The surface that the binder covers is built mainly from helices, with strands and loops along its edge, and it mixes exposed aliphatic and aromatic side chains with charged ones. It belongs to an SsgA family sporulation/cell division regulator from Streptosporangiaceae. The binder is a helical miniprotein of 70 residues. All structures and outcomes described here come from a structural model, so they are plausible predictions that no measurement has verified.

Target sequence: MSTVSRRIALWSEGEGDHRPLPALISYVSTDPYCLRLAFLGANGRVTVEWEFARELLVFGLITAVGDGDVRIEPALRDEDLDLGVRIALVPDSIDEAFTLWTSSAPLWRFLRDTYALVSLGAESCLLDVDAAINRLLADPGEVGT

Starting binder sequence: GKMTLKQRLMQRAFNEFLDVFGDDIDDEDYDEFKEAIEELAENDTEETREKVKAVLRKILDDAVAKRQAQ

Predicted starting complex, target first:
Amino acid sequence: MSTVSRRIALWSEGEGDHRPLPALISYVSTDPYCLRLAFLGANGRVTVEWEFARELLVFGLITAVGDGDVRIEPALRDEDLDLGVRIALVPDSIDEAFTLWTSSAPLWRFLRDTYALVSLGAESCLLDVDAAINRLLADPGEVGT
Amino acid sequence: GKMTLKQRLMQRAFNEFLDVFGDDIDDEDYDEFKEAIEELAENDTEETREKVKAVLRKILDDAVAKRQAQ
């Protein structure tokens, strides 16, 4: 099991506070399709964590993507012309999205490191989907990725 | 024609992608990705979105495979 992690800062789009929100974005080779975005509290511990597809971030760096709980799109930062992404997170407990911005260049570097660990074409090789489905549900499935 | 904000954002995203992955892609993949991005920027449809995704998937696999070949 191998992990790629990067500390990033995000800014709330809702305004009222200009302080960055510290977070840890991470990728674990045994869960090759997903990323974890973990928000850090004042004590440095994870307060809340979001999971979403690695490809969602890749495509969201180029064009608006997403459905349901997580949406990502390219965006400029309000006060300068730095390129980043707007990430909208929709918590189960409320109807309104929590919208954040972060720089895109660090995300590309993070993704490069994750793809060097597990390439896009190798994701299915590290996860035995047929064996997992057979074990969990019933007779052999034919689901591949 | 003049470039919209969306077109400018996509071209900047393309350039940032090249800063990270550019040494690992060839001229044909570069041209294909650039064309797909331009088509999406001009007309954002399911078809143009899927073309960008397909080209990007191919390029990411090729770039990583090239680098891992040592």

At the outset, the binder's first helix lies against the target's Ile62, Leu76, Leu83 and Trp108, while its third helix runs past Phe59, Tyr115 and Leu120. Each step makes one or more substitutions in the running best, initially the starting binder, and is judged against it. Substitutions always refer to the binder.

The first step combines Leu9Ile, Phe17Ile and Asp61Phe, and is predicted to improve binding. In the first helix, Ile9 keeps the target's Pro74 and Leu76 but lets go of Ala75, while Ile17 touches Ile62 as well as Trp108. In the third, Phe61 gives up the aspartate's hydrogen bonds to the backbone of Leu120 and Gly121 but still rests against Leu120, a natural partner for a nonpolar ring. No one substitution can take the credit, and all three enter the running best.

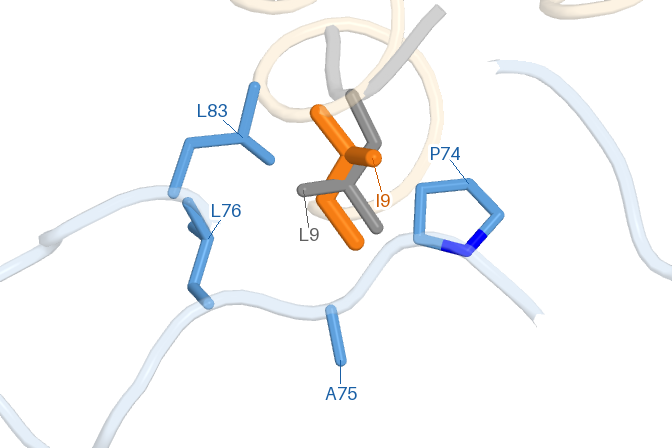
Leu9Ile beside Pro74, Ala75, Leu76 and Leu83, with the old side chain in gray, the new one in orange and target residues in blue. Dashes in these pictures mark polar contacts in a single prediction; the text follows the consensus of the predictions, so the two can differ.

Arg67Phe, late in the third helix, is computed to be strongly unfavorable. The arginine has no persistent partner, and the phenylalanine meets the target's Ala116. That added contact does not explain the loss, though an exposed ring may suit this peripheral position poorly.

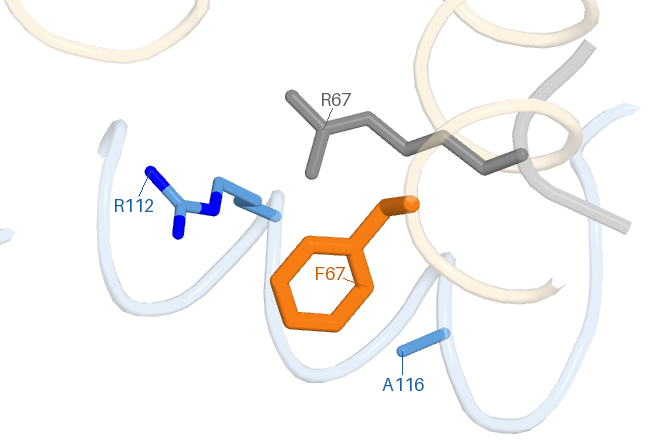
Arg67Phe with the target's Arg112 and Ala116.

Ile17Asn is predicted to impair binding severely. The isoleucine lies against the target's Ile62 and Trp108, and with asparagine the model finds no reliable placement for the binder. A polar amide probably loses its water here without gaining hydrogen bonds in return.

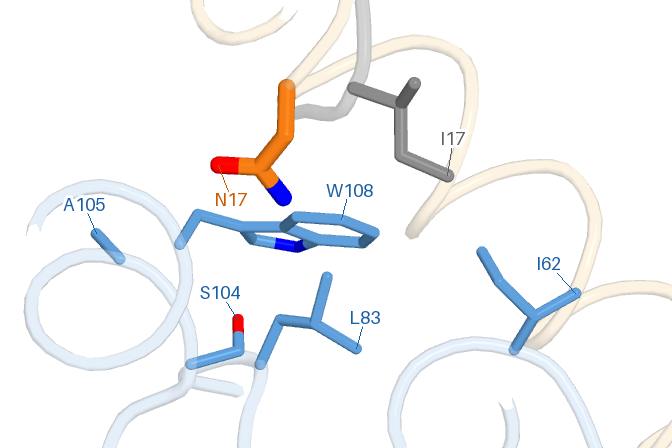
Ile17Asn among the target's Ile62, Leu83, Ala105 and Trp108.

Together, Ile9Phe, Arg12Phe and Glu16Pro are computed to be highly unfavorable, and the binding mode becomes uncertain. Previously, Ile9 touches the target's Pro74 and Leu76, Arg12 hydrogen-bonds to the backbone of Leu81, and Glu16 hydrogen-bonds to Ser104. The new side chains at 12 and 16 cannot form those bonds, and proline tends to break a helix, but the causes cannot be separated.

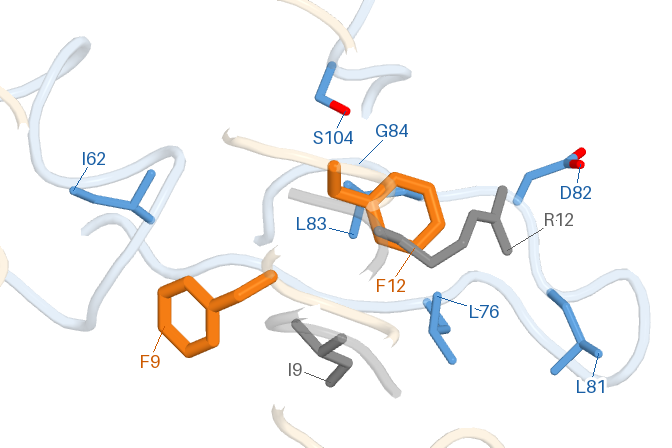
Ile9Phe and Arg12Phe near the target's Leu76, Leu81 and Leu83, with the variant laid onto the earlier pose.

For Val64Leu, in the third helix, the computed effect is sharply unfavorable. Valine contacts the target's Ser119, whereas leucine contacts Tyr115 instead, and new contacts elsewhere do not compensate. Both residues are nonpolar, which suggests that shape matters: leucine branches farther from the backbone and may fit less well.

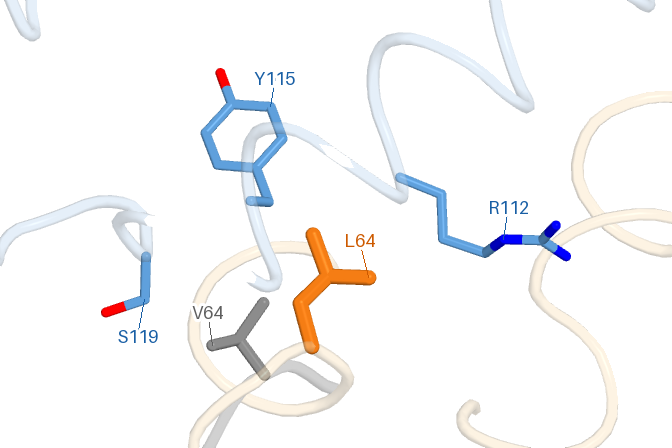
Val64Leu with the target's Arg112, Tyr115 and Ser119.

Replacing the arginine at position 49, as Arg49Ser, is predicted to impair binding greatly. Arg49 reaches from the third helix to hydrogen-bond with the backbone of the target's Ala64. Serine is probably too short to span that gap, and the variant has no dependable bound position.

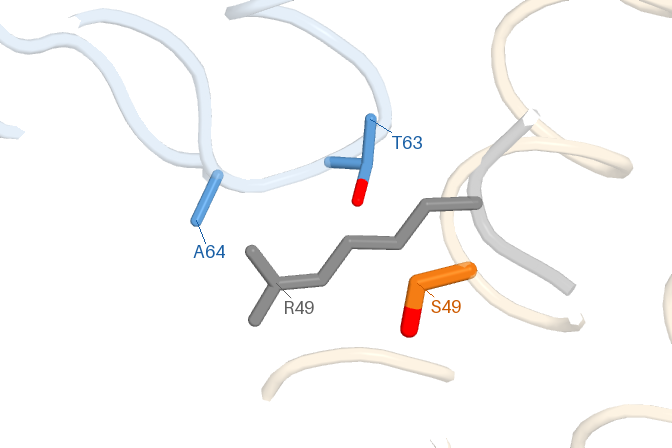
Arg49Ser near the target's Thr63 and Ala64, with the variant laid onto the earlier pose.

The pair Ala13Gly and Phe21Tyr is computed to be very unfavorable, leaving the binder's placement unresolved. Ala13 only grazes the target's Leu61, Ile62 and Leu83, while Phe21 lies against Trp108 and Arg112. Glycine could loosen the first helix, and the tyrosine hydroxyl could be awkward to accommodate; either or both may be responsible.

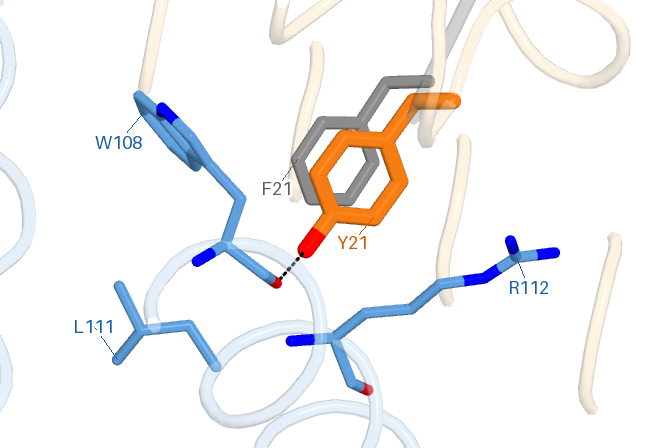
Phe21Tyr beside the target's Trp108, Leu111 and Arg112.

Arg8Lys, early in the first helix, is predicted to improve binding. The arginine merely brushes the target's Leu76 and Leu81, and the lysine keeps the positive charge but has no lasting contact. The contacts offer no clear reason for the gain. Lys8 joins the running best.

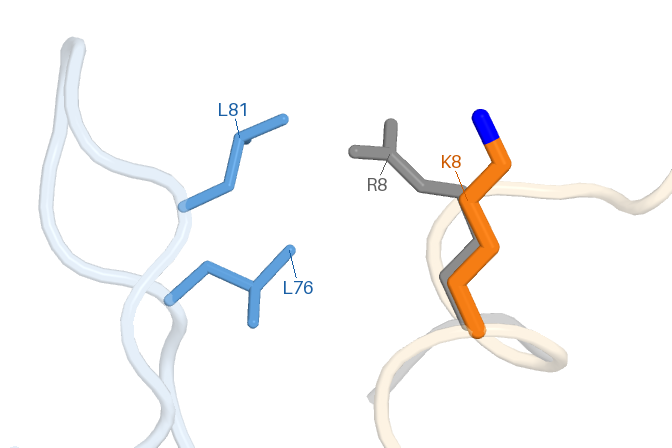
Arg8Lys with the target's Leu76 and Leu81.

With Val20Phe, Leu56Gln and Leu60Val, the computed result is heavily unfavorable, and no trustworthy complex emerges. Beforehand, Val20 sits against the target's Trp108 and Arg112, Leu56 against Val58 and Ile62, and Leu60 lightly against Val58, Tyr115 and Leu120. The step makes one nonpolar residue bulkier, one polar and one shorter, and any of these could spoil the fit.

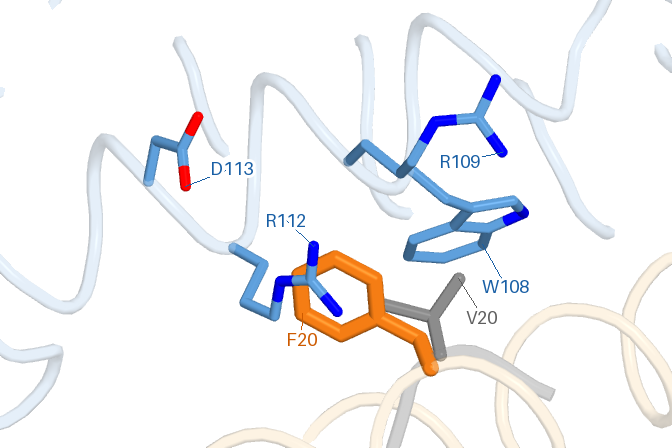
Val20Phe near the target's Trp108, Arg109 and Arg112, with the variant laid onto the earlier pose.

Phe21Tyr returns alongside Lys53Ile, and the combination is predicted to impair binding markedly. The binder shifts on the target: Tyr21 keeps Arg112 but loses Trp108, and Ile53 keeps Thr63 but loses Phe59. The salt bridge from the binder's Arg57 to the target's Glu55 also breaks. Both variants with Tyr21 fare badly, which casts suspicion on the hydroxyl without isolating it.

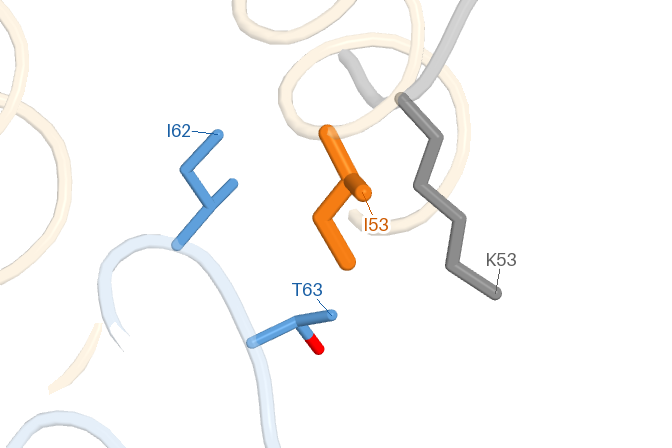
Lys53Ile by the target's Ile62 and Thr63, with the old binder laid onto the new pose.

Gln7Glu and Gln11Arg, both in the first helix, are together computed to be strongly unfavorable. Neither position has a steady target contact before or after, and the binder actually gains contacts elsewhere. The contacts therefore leave this result unexplained.

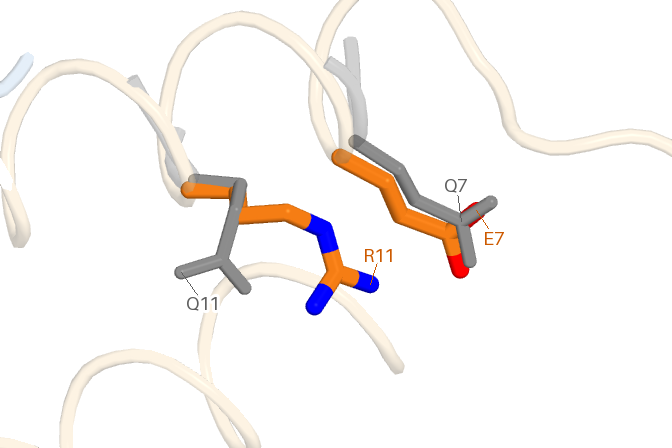
Gln7Glu and Gln11Arg, with no target residue close enough to be drawn.

In the third helix, Lys53His with Leu56Asn is predicted to impair binding. His53 preserves the contacts with the target's Phe59 and Thr63 and adds a hydrogen bond to Thr63. Asn56 stays beside Ile62 but loses Val58, and the binder's Val64 parts from Ser119. A plausible reading is that new hydrogen bonds do not repay placing an amide on a nonpolar patch.

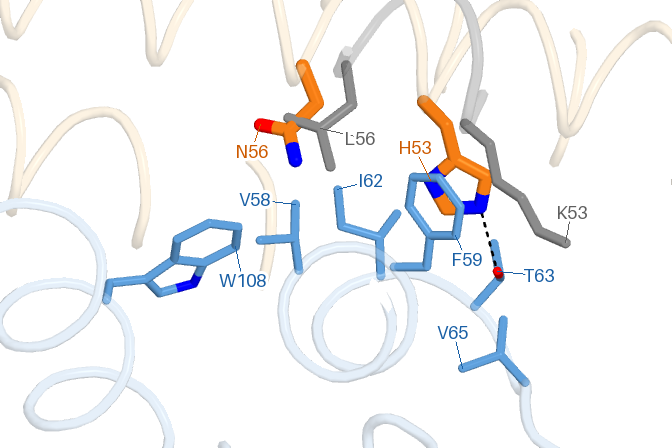
Lys53His and Leu56Asn with the target's Val58, Phe59, Ile62 and Thr63.

Ile17Phe with Phe61Tyr is computed to be favorable. Position 17 regains its original ring, which contacts the target's Trp108 as the isoleucine does, and Tyr61 extends its contact from Leu120 to Gly121. Elsewhere, the binder's Phe33 meets Ile62 and its Leu60 settles against Leu120. Fuller coverage of nonpolar surface may explain the gain, though neither substitution is tested alone. Both pass into the running best.

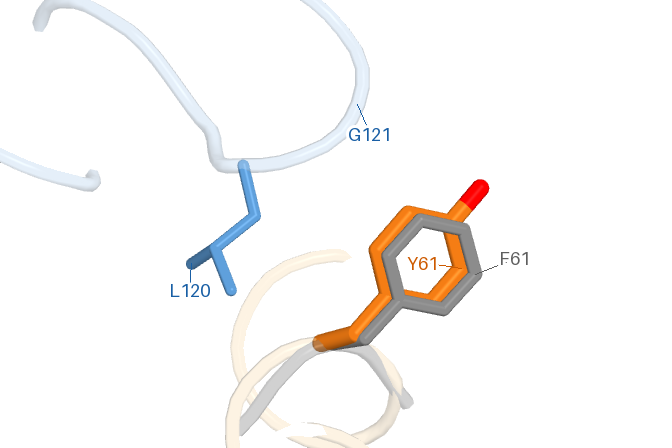
Phe61Tyr beside the target's Leu120 and Gly121.

Ala13Val with Gln68Asn is predicted to leave binding essentially unchanged. Valine turns the alanine's glancing contacts into firmer ones with the target's Ile62, Pro74 and Leu83, and Asn68, at the end of the third helix, hydrogen-bonds to the backbone of Tyr115. However, the binder's Met10 and Ile37 lose touch with Ile62, so gains and losses may cancel. Neither substitution is kept.

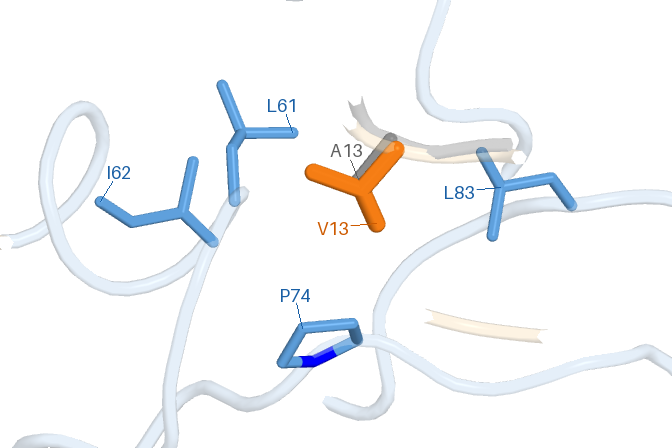
Ala13Val among the target's Leu61, Ile62, Pro74 and Leu83.

When Ala13Val is paired with Lys53Ile instead, the step is computed to be unfavorable. Val13 makes the same contacts, and Ile53 touches the target's Phe59 and Thr63 as the lysine does. Yet the binder's Ile37 loses Ile62, and its Leu60 loses Val58 and Leu120. Comparison with the preceding step points tentatively to Ile53, although Asn68 is also absent here.

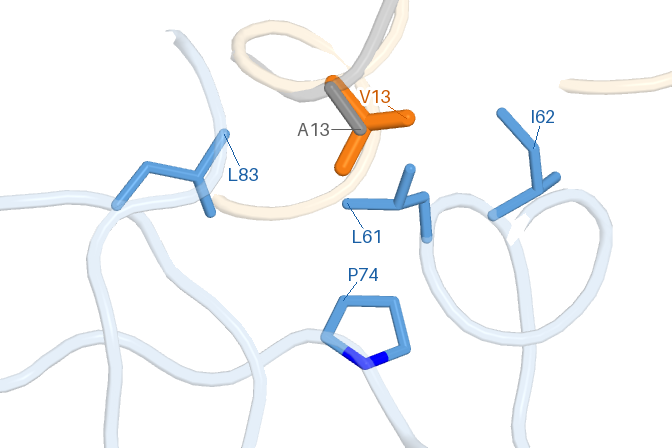
Ala13Val, here from its pairing with Lys53Ile, beside the target's Leu61, Ile62, Pro74 and Leu83.

Val64Ile is computed to be about neutral. Both side chains contact the target's Tyr115 and Ser119. Unlike leucine, isoleucine shares valine's branch next to the backbone, which may be why its extra carbon is tolerated. The running best retains valine.

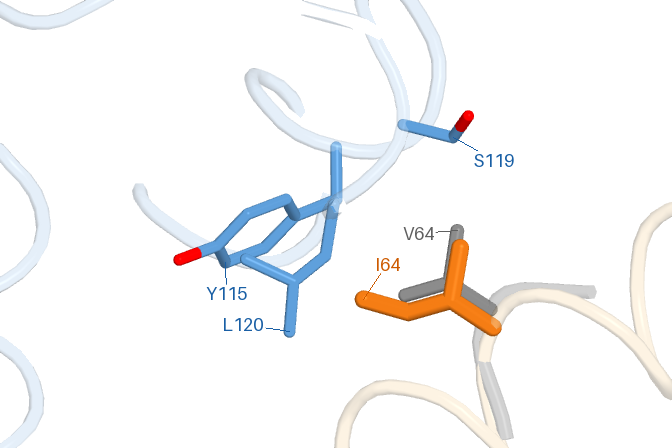
Val64Ile with the target's Tyr115, Ser119 and Leu120.

At the neighboring position, Ala65Lys is predicted to impair binding. Neither residue engages the target steadily, but the binder's Leu56 loses Ile62 and its Leu60 loses Leu120. The effect appears indirect, perhaps a small change in how the third helix sits.

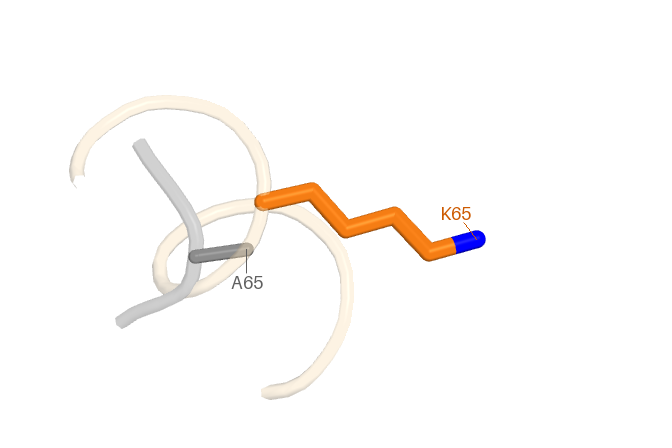
Ala65Lys, with no target residue near enough to be drawn.

Glu16Met is computed to be highly unfavorable. The glutamate hydrogen-bonds to the target's Ser104 and the backbone of Ala105. Methionine touches Leu83, Ser104 and Trp108 but makes neither bond, and the binder's Phe33, Ile37 and Val52 lose contact with Ile62. The carboxylate probably anchors the first helix in a way that nonpolar contact cannot.

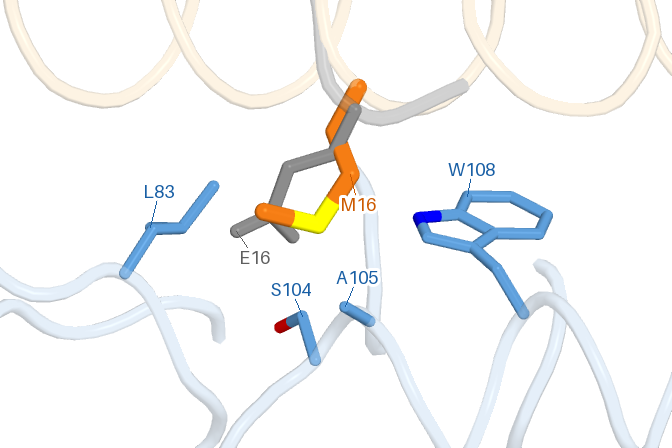
Glu16Met among the target's Leu83, Ser104, Ala105 and Trp108.

The best design overall is the one produced by Ile17Phe with Phe61Tyr. It differs from the start by Arg8Lys, Leu9Ile and Asp61Tyr, is predicted to bind far better, and has a confidently modelled interface.

Final binder sequence: GKMTLKQKIMQRAFNEFLDVFGDDIDDEDYDEFKEAIEELAENDTEETREKVKAVLRKILYDAVAKRQAQ

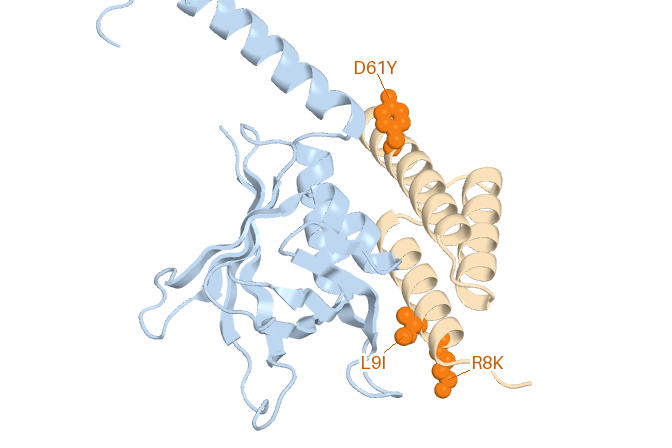
The whole final complex, with the target in pale blue, the binder in pale orange and the side chains that differ from the start as orange spheres.

Against this target, the predictions favor broad nonpolar coverage held in register by hydrogen bonds. On the binder's first helix, position 17 needs a hydrophobic side chain, phenylalanine or isoleucine, against the target's Trp108, with Val20 and Phe21 continuing across Trp108 and Arg112. The target's Ile62 is surrounded by the binder's Met10, Phe33, Ile37, Val52 and Leu56. Farther along the third helix, the favored designs place leucine at 60 and an aromatic ring at 61 against Leu120, and valine or isoleucine at 64 against Tyr115 and Ser119. Ile9 and Lys8 complete the best design.

Among the binder's polar residues, the predictions most clearly favor keeping Glu16, for the target's Ser104 and Ala105, and Arg49, although its bond to Ala64 does not feature in the final model. The best design also retains Arg12 against the backbone of Leu81, Lys53 along Phe59 and Thr63, and Arg57 paired with Glu55. The predictions disfavor asparagine at 17, methionine at 16, leucine at 64 and phenylalanine at 67, even though Arg67 lies near the like charge of the target's Arg112. Amides at 56, tyrosine at 21 and isoleucine at 53 are suspect, but only from combined substitutions. New charges away from the interface, at 65 or at 7 and 11 together, also carry a predicted cost.